Biochemist: What are the two sequences?

Structural biologist: The target is the molybdopterin synthase sulfur carrier subunit from Pucciniales: MASDSLVTILLFASARSSVPGEPTSIKLQLPNVTPQSLISVRMVREALEGHARVSGWNTFPDILRRSAFAVDDQMIPIDQEAHAKVELENVLAVIPPVSGG

The starting binder is a nanobody, numbered sequentially along its chain: QVQLQESGGGLVQAGGSLRLSCAASGYTSGIYAMGWYRQAPGKEREFVAAIFWGGITNYADSVKGRFTISRDNAKNTVYLQMNSLKPEDTAVYYCAAFYGSSSDRDYWGQGTQVTVSS

Biochemist: And the site?

Structural biologist: The nanobody sits against a target helix bearing His51, Arg53 and Val54, a strand bearing Lys27 and Gln29, and the loop at Pro31. Nothing here has been assayed, so every structure and every effect on binding is a model's prediction. Each mutant is built on the best design so far, the template.

Biochemist: The binder's Tyr32, in CDR1, packs against target Pro31. If we make Y32G, do we lose affinity?

Structural biologist: Yes, predicted affinity falls sharply, and no reliable complex emerges. Glycine removes the ring resting on the proline and probably makes the loop floppier.

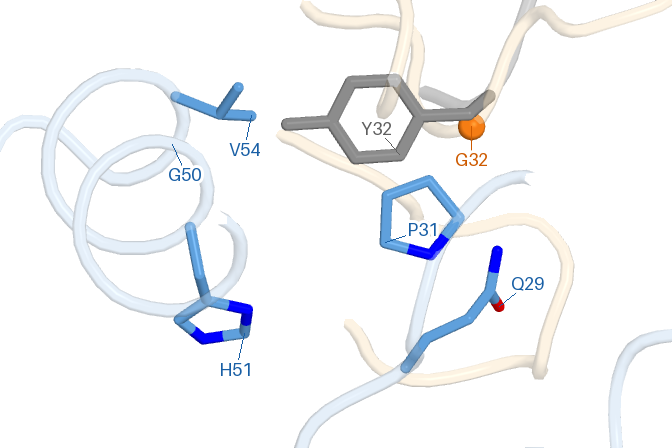
Y32G near target Gln29, Pro31 and His51, with the old side chain gray, the new residue orange and the target's residues blue. The close-ups each come from a single predicted structure, whose polar contacts are dashed; the discussion ignores those that don't recur across predictions.

Biochemist: Asp106, in the binder's CDR3, forms a salt bridge with target Arg53. Does D106Y bind less well than the template?

Structural biologist: Yes, far less well in the prediction, with no dependable pose. Tyrosine cannot balance the arginine's charge, which likely explains the loss.

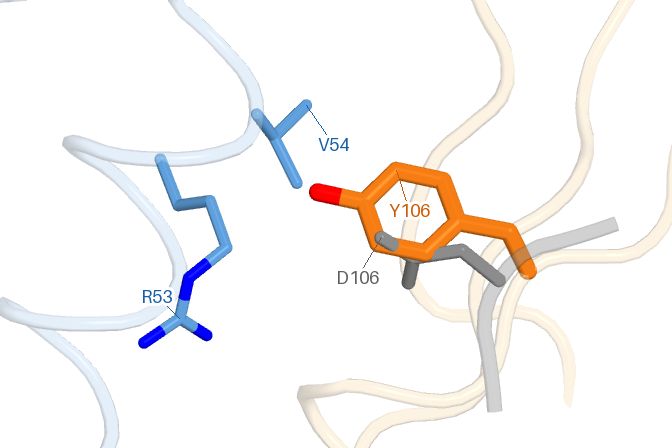
D106Y beside target Arg53 and Val54.

Biochemist: The backbone of binder Gly54, in CDR2, hydrogen-bonds to target Gln29. Does G54D tighten or loosen the modelled complex?

Structural biologist: It loosens it greatly, leaving the binder's position uncertain. A side chain may crowd this spot or disfavor a backbone shape that glycine adopts easily.

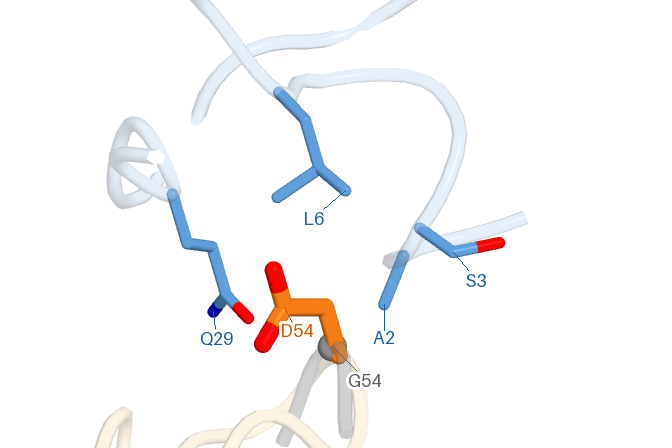
G54D overlaid on the template's pose, near target Ser3, Leu6 and Gln29.

Biochemist: CDR2's Phe52 lies against target His51 and Val54. Is F52W a stronger or weaker binder?

Structural biologist: Stronger, by prediction, so it becomes the template. Trp52 keeps both partners, and its larger ring plausibly covers them better. Binder Ile56 also reaches Gln29, although Asn58 loses its hydrogen bond to His51 and some packing around Ser55 and Gly56 of the target goes.

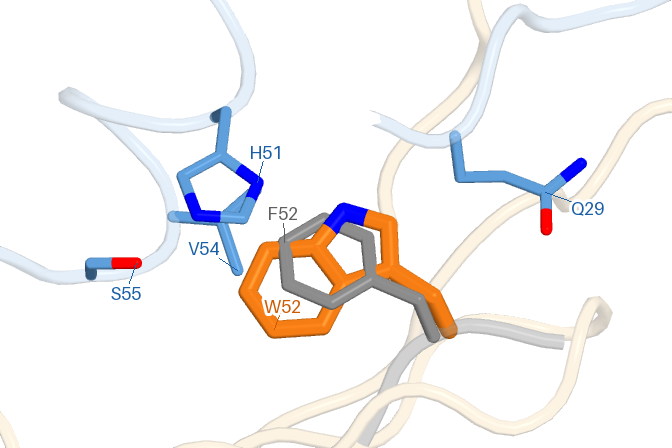
F52W beside target His51 and Val54.

Biochemist: Binder Trp53, next door, has no consistent target contact. Does W53Q cost affinity?

Structural biologist: No, predicted affinity is about the same. Gln53 settles against target Gln29 and binder Ala33 meets Val54, but without a clear gain, so the template keeps Trp53.

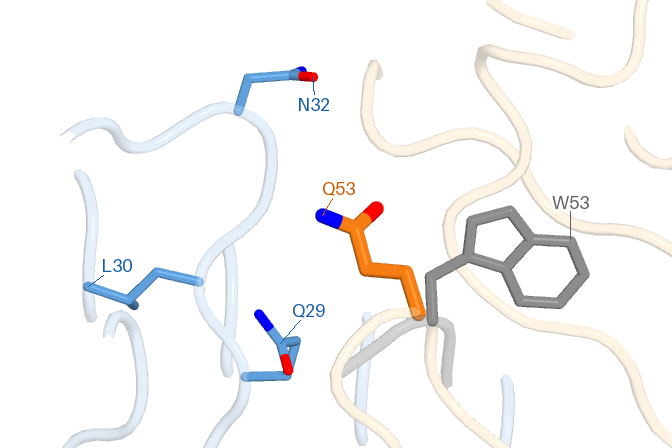
W53Q near target Gln29, Leu30 and Asn32.

Biochemist: In the binder, Gly54 bonds to Gln29, CDR3's Phe98 packs against target Val54, and Ser103 has no stable partner. Does G54S+F98Y+S103D bind less well than the template?

Structural biologist: Yes, it is predicted to be much weaker, with no credible docking. Losing the glycine is a suspect, given G54D, but the three effects cannot be separated.

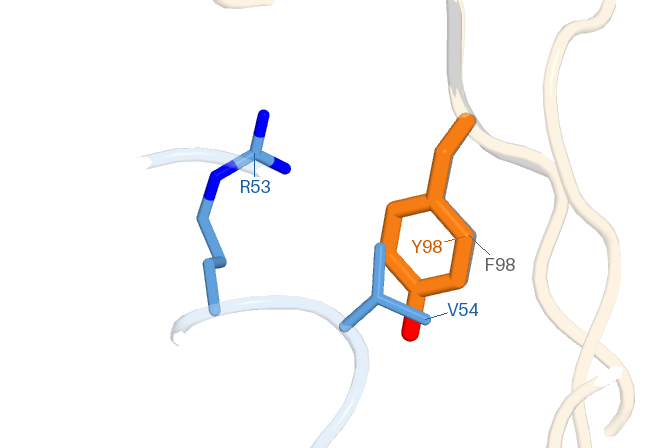
F98Y overlaid on the template's pose, beside target Arg53 and Val54.

Biochemist: Binder Tyr32 now touches Gln29 and Pro31, Trp52 covers His51 and Val54, and Asn58 hydrogen-bonds to Ser55. Does Y32N+W52K+N58L tighten or loosen the complex?

Structural biologist: It loosens the modelled complex severely, and no clear pose remains. Two aromatic surfaces and a hydrogen-bonding amide disappear together, and any of those could contribute.

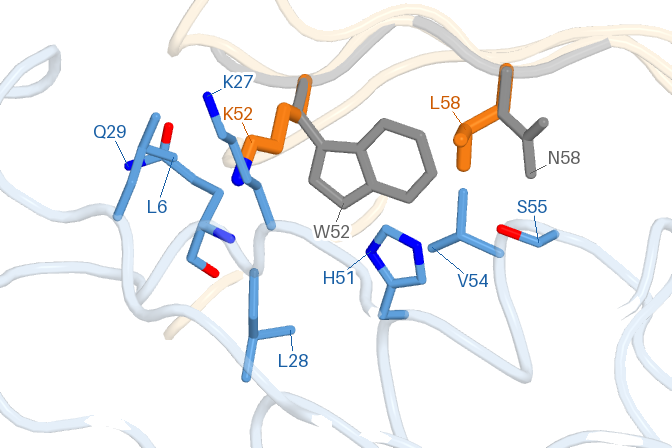
W52K and N58L overlaid on the template's pose, near target His51, Val54 and Ser55.

Biochemist: Take binder Phe98 alone, which rests on target Val54. Is F98G stronger or weaker?

Structural biologist: Weaker, in the prediction. The nanobody docks differently, with Gly98 only grazing target Pro97 and Val98. The ring presumably helps hold it on the helix.

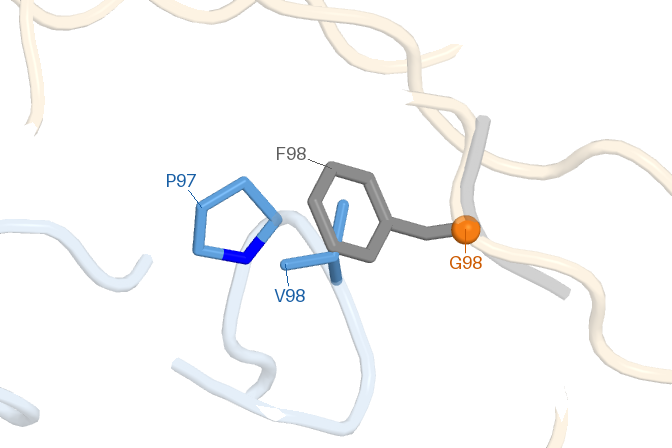
F98G near target Pro97 and Val98, with the old binder overlaid on the mutant's pose.

Biochemist: Back to binder Gly54 and its backbone bond to Gln29. If we make G54R, do we lose affinity?

Structural biologist: Yes, computed affinity drops steeply, and the binder cannot be placed with confidence. With both charges faring badly, the likelier problem is having a side chain at all.

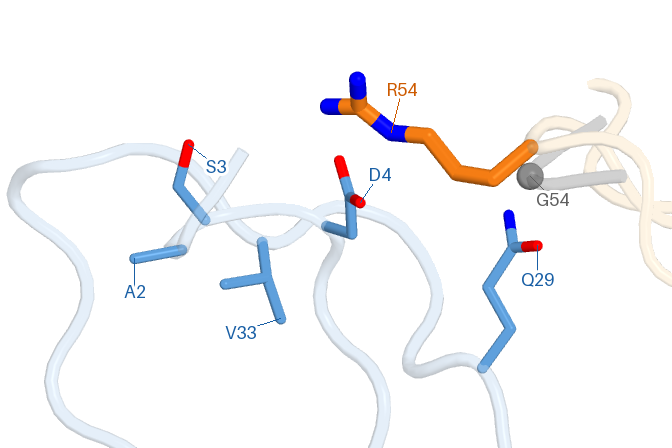
G54R near target Ser3, Asp4 and Gln29.

Biochemist: Binder Ile56 lies over target Leu6 and Lys27 through Gln29, Phe98 is on Val54, and Gly100 brushes Pro31. Does I56V+F98L+G100R bind less well than the template?

Structural biologist: Yes, far less well by prediction, without a trustworthy pose. Two hydrophobic side chains shrink while a bulky cation enters CDR3, so no single cause stands out.

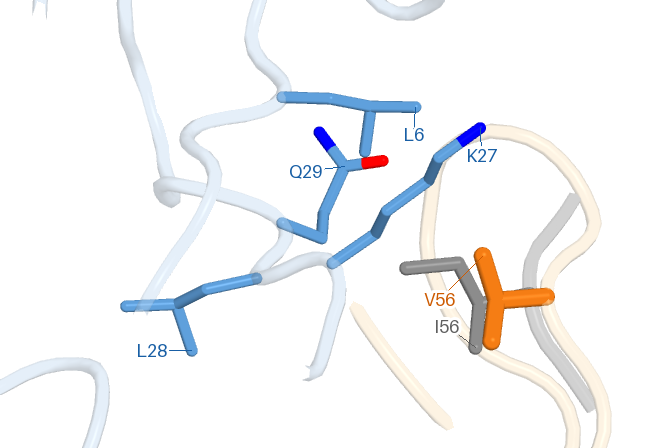
I56V overlaid on the template's pose, beside target Leu6, Lys27, Leu28 and Gln29.

Biochemist: What about Y32L+W52H+D106A? That changes the binder's contacts with Gln29 and Pro31, with His51 and Val54, and with Arg53. Tighter or looser?

Structural biologist: Much looser in the model, with no well-defined complex. The salt bridge is gone and both large rings give way to smaller groups, so the losses may compound.

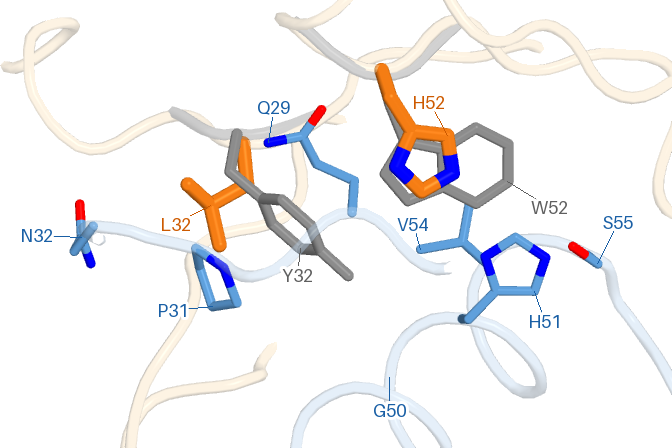
W52H and Y32L overlaid on the template's pose, near target Pro31, His51 and Val54.

Biochemist: Binder Tyr32 and Gly100 both meet Pro31, the glycine only lightly, and Asp106 pairs with Arg53. Is Y32N+G100R+D106L stronger or weaker?

Structural biologist: Far weaker, as predicted, and again it has no convincing placement. That fits the earlier single substitutions at 32 and 106, and says little about Arg100 itself.

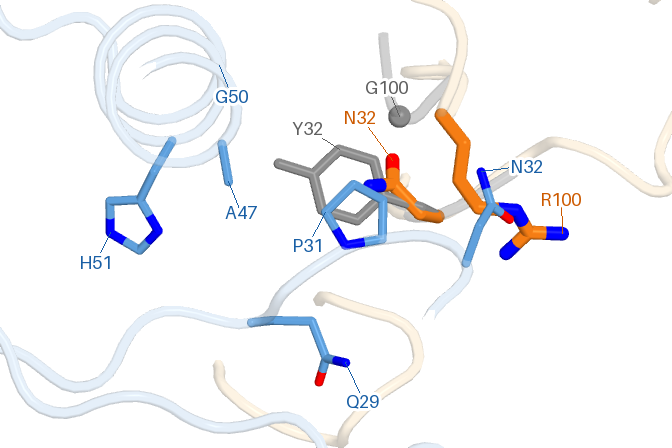
Y32N and G100R overlaid on the template's pose, near target Gln29, Pro31 and Asn32.

Biochemist: If we make Y32W, replacing the binder's tyrosine against Gln29 and Pro31, do we lose affinity?

Structural biologist: No, we gain predicted affinity, and this becomes the template. Trp32 keeps those contacts, hydrogen-bonds to the Gln29 backbone and reaches target Gly50 and His51. The indole seems to span the gap from loop to helix while supplying a hydrogen-bond donor.

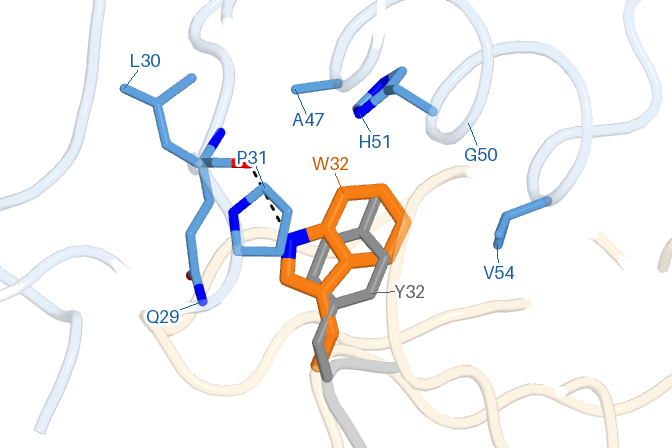
Y32W among target Gln29, Pro31, Gly50 and His51.

Biochemist: In CDR2, Trp53 just skims Gln29, Ile56 covers Leu6 and Lys27 through Gln29, and Asn58 bonds to Ser55. Does W53Q+I56M+N58T bind less well than the template?

Structural biologist: No, it is predicted to bind better, and all three are carried forward. Gln53 packs against target Gln29 and Asn32, hydrogen-bonding to Asn32's side chain and backbone. Met56 retains Leu6 and Lys27, while Thr58 has no lasting contact. The new hydrogen bonds may help, but W53Q alone was neutral on the previous template, so the credit stays with the set.

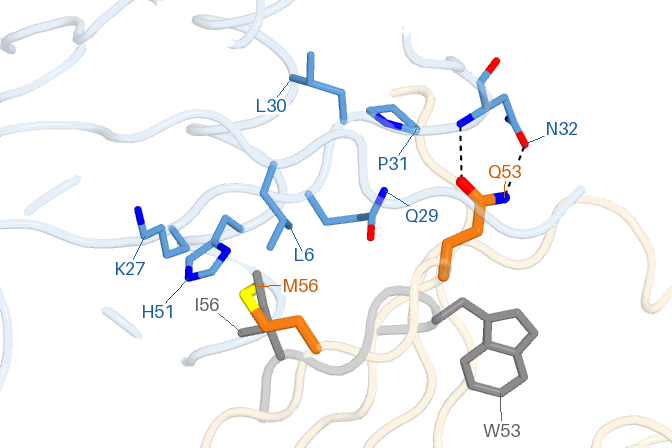
I56M and W53Q near target Leu6, Lys27, Gln29 and Asn32.

Biochemist: Binder Gly54 still bonds to Gln29, Phe98 meets Val54, and Gly100 grazes Pro31. Does G54H+F98W+G100I tighten or loosen the modelled complex?

Structural biologist: It loosens it drastically, and no reliable pose is found. All three add bulk, and replacing Gly54 could be enough, so this is no separate test of Trp98.

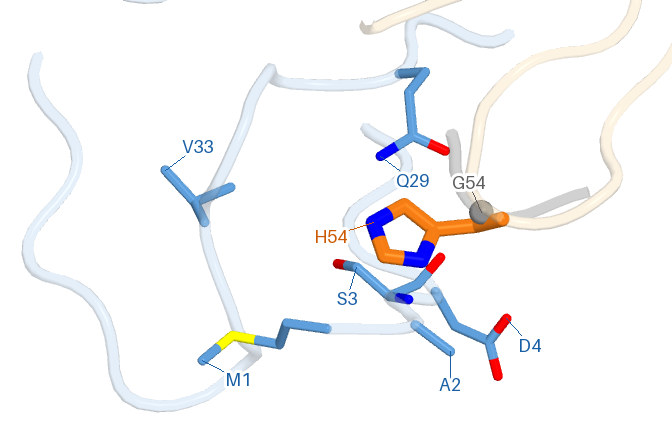
G54H overlaid on the template's pose, near target Ser3, Asp4 and Gln29.

Biochemist: And F98L by itself, changing the binder's ring on target Val54? Stronger or weaker?

Structural biologist: Much weaker in the prediction, with the docking unresolved. Leucine is hydrophobic too, so the ring's size or flat shape probably matters. The contacts don't explain why it fares worse than glycine did on an earlier template.

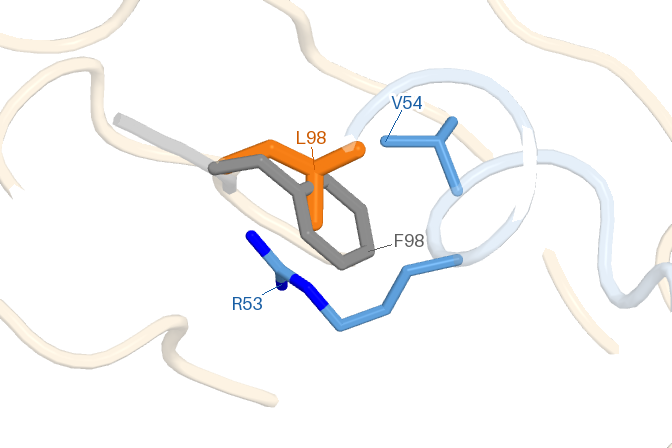
F98L overlaid on the template's pose, beside target Arg53 and Val54.

Biochemist: Which design comes out best overall?

Structural biologist: The one carrying Y32W+F52W+W53Q+I56M+N58T, which has a confidently modelled interface and is predicted to bind far better than the start: QVQLQESGGGLVQAGGSLRLSCAASGYTSGIWAMGWYRQAPGKEREFVAAIWQGGMTTYADSVKGRFTISRDNAKNTVYLQMNSLKPEDTAVYYCAAFYGSSSDRDYWGQGTQVTVSS

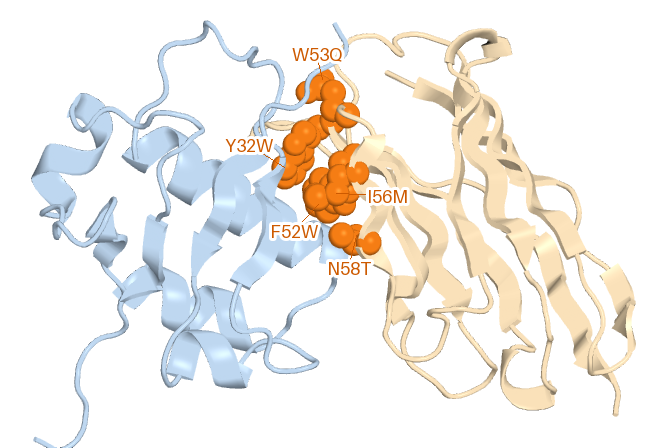
The final complex, with the target pale blue, the binder pale orange and the side chains that differ from the start as orange spheres.

Biochemist: So what does this target want from a binder?

Structural biologist: The predictions favor large aromatics around its helix: Trp32 between target Pro31 and His51, Trp52 over His51 and Val54, and Phe98 against Val54. They favor Gly54 for its backbone bond to Gln29, and the acidic Asp106 opposite Arg53. Framework Tyr37 and Phe47 contact the Val54 backbone and Ser55, though neither is varied here. Binder positions 53, 56 and 58 look more adaptable, with glutamine, methionine and threonine favored as a group.

What they disfavor is shrinking the rings at 32 or 98, adding a side chain at 54, or removing the charge at 106. Smaller residues at 52 and bulky ones at 100 also fare badly, but only in combinations, so those warnings are less certain.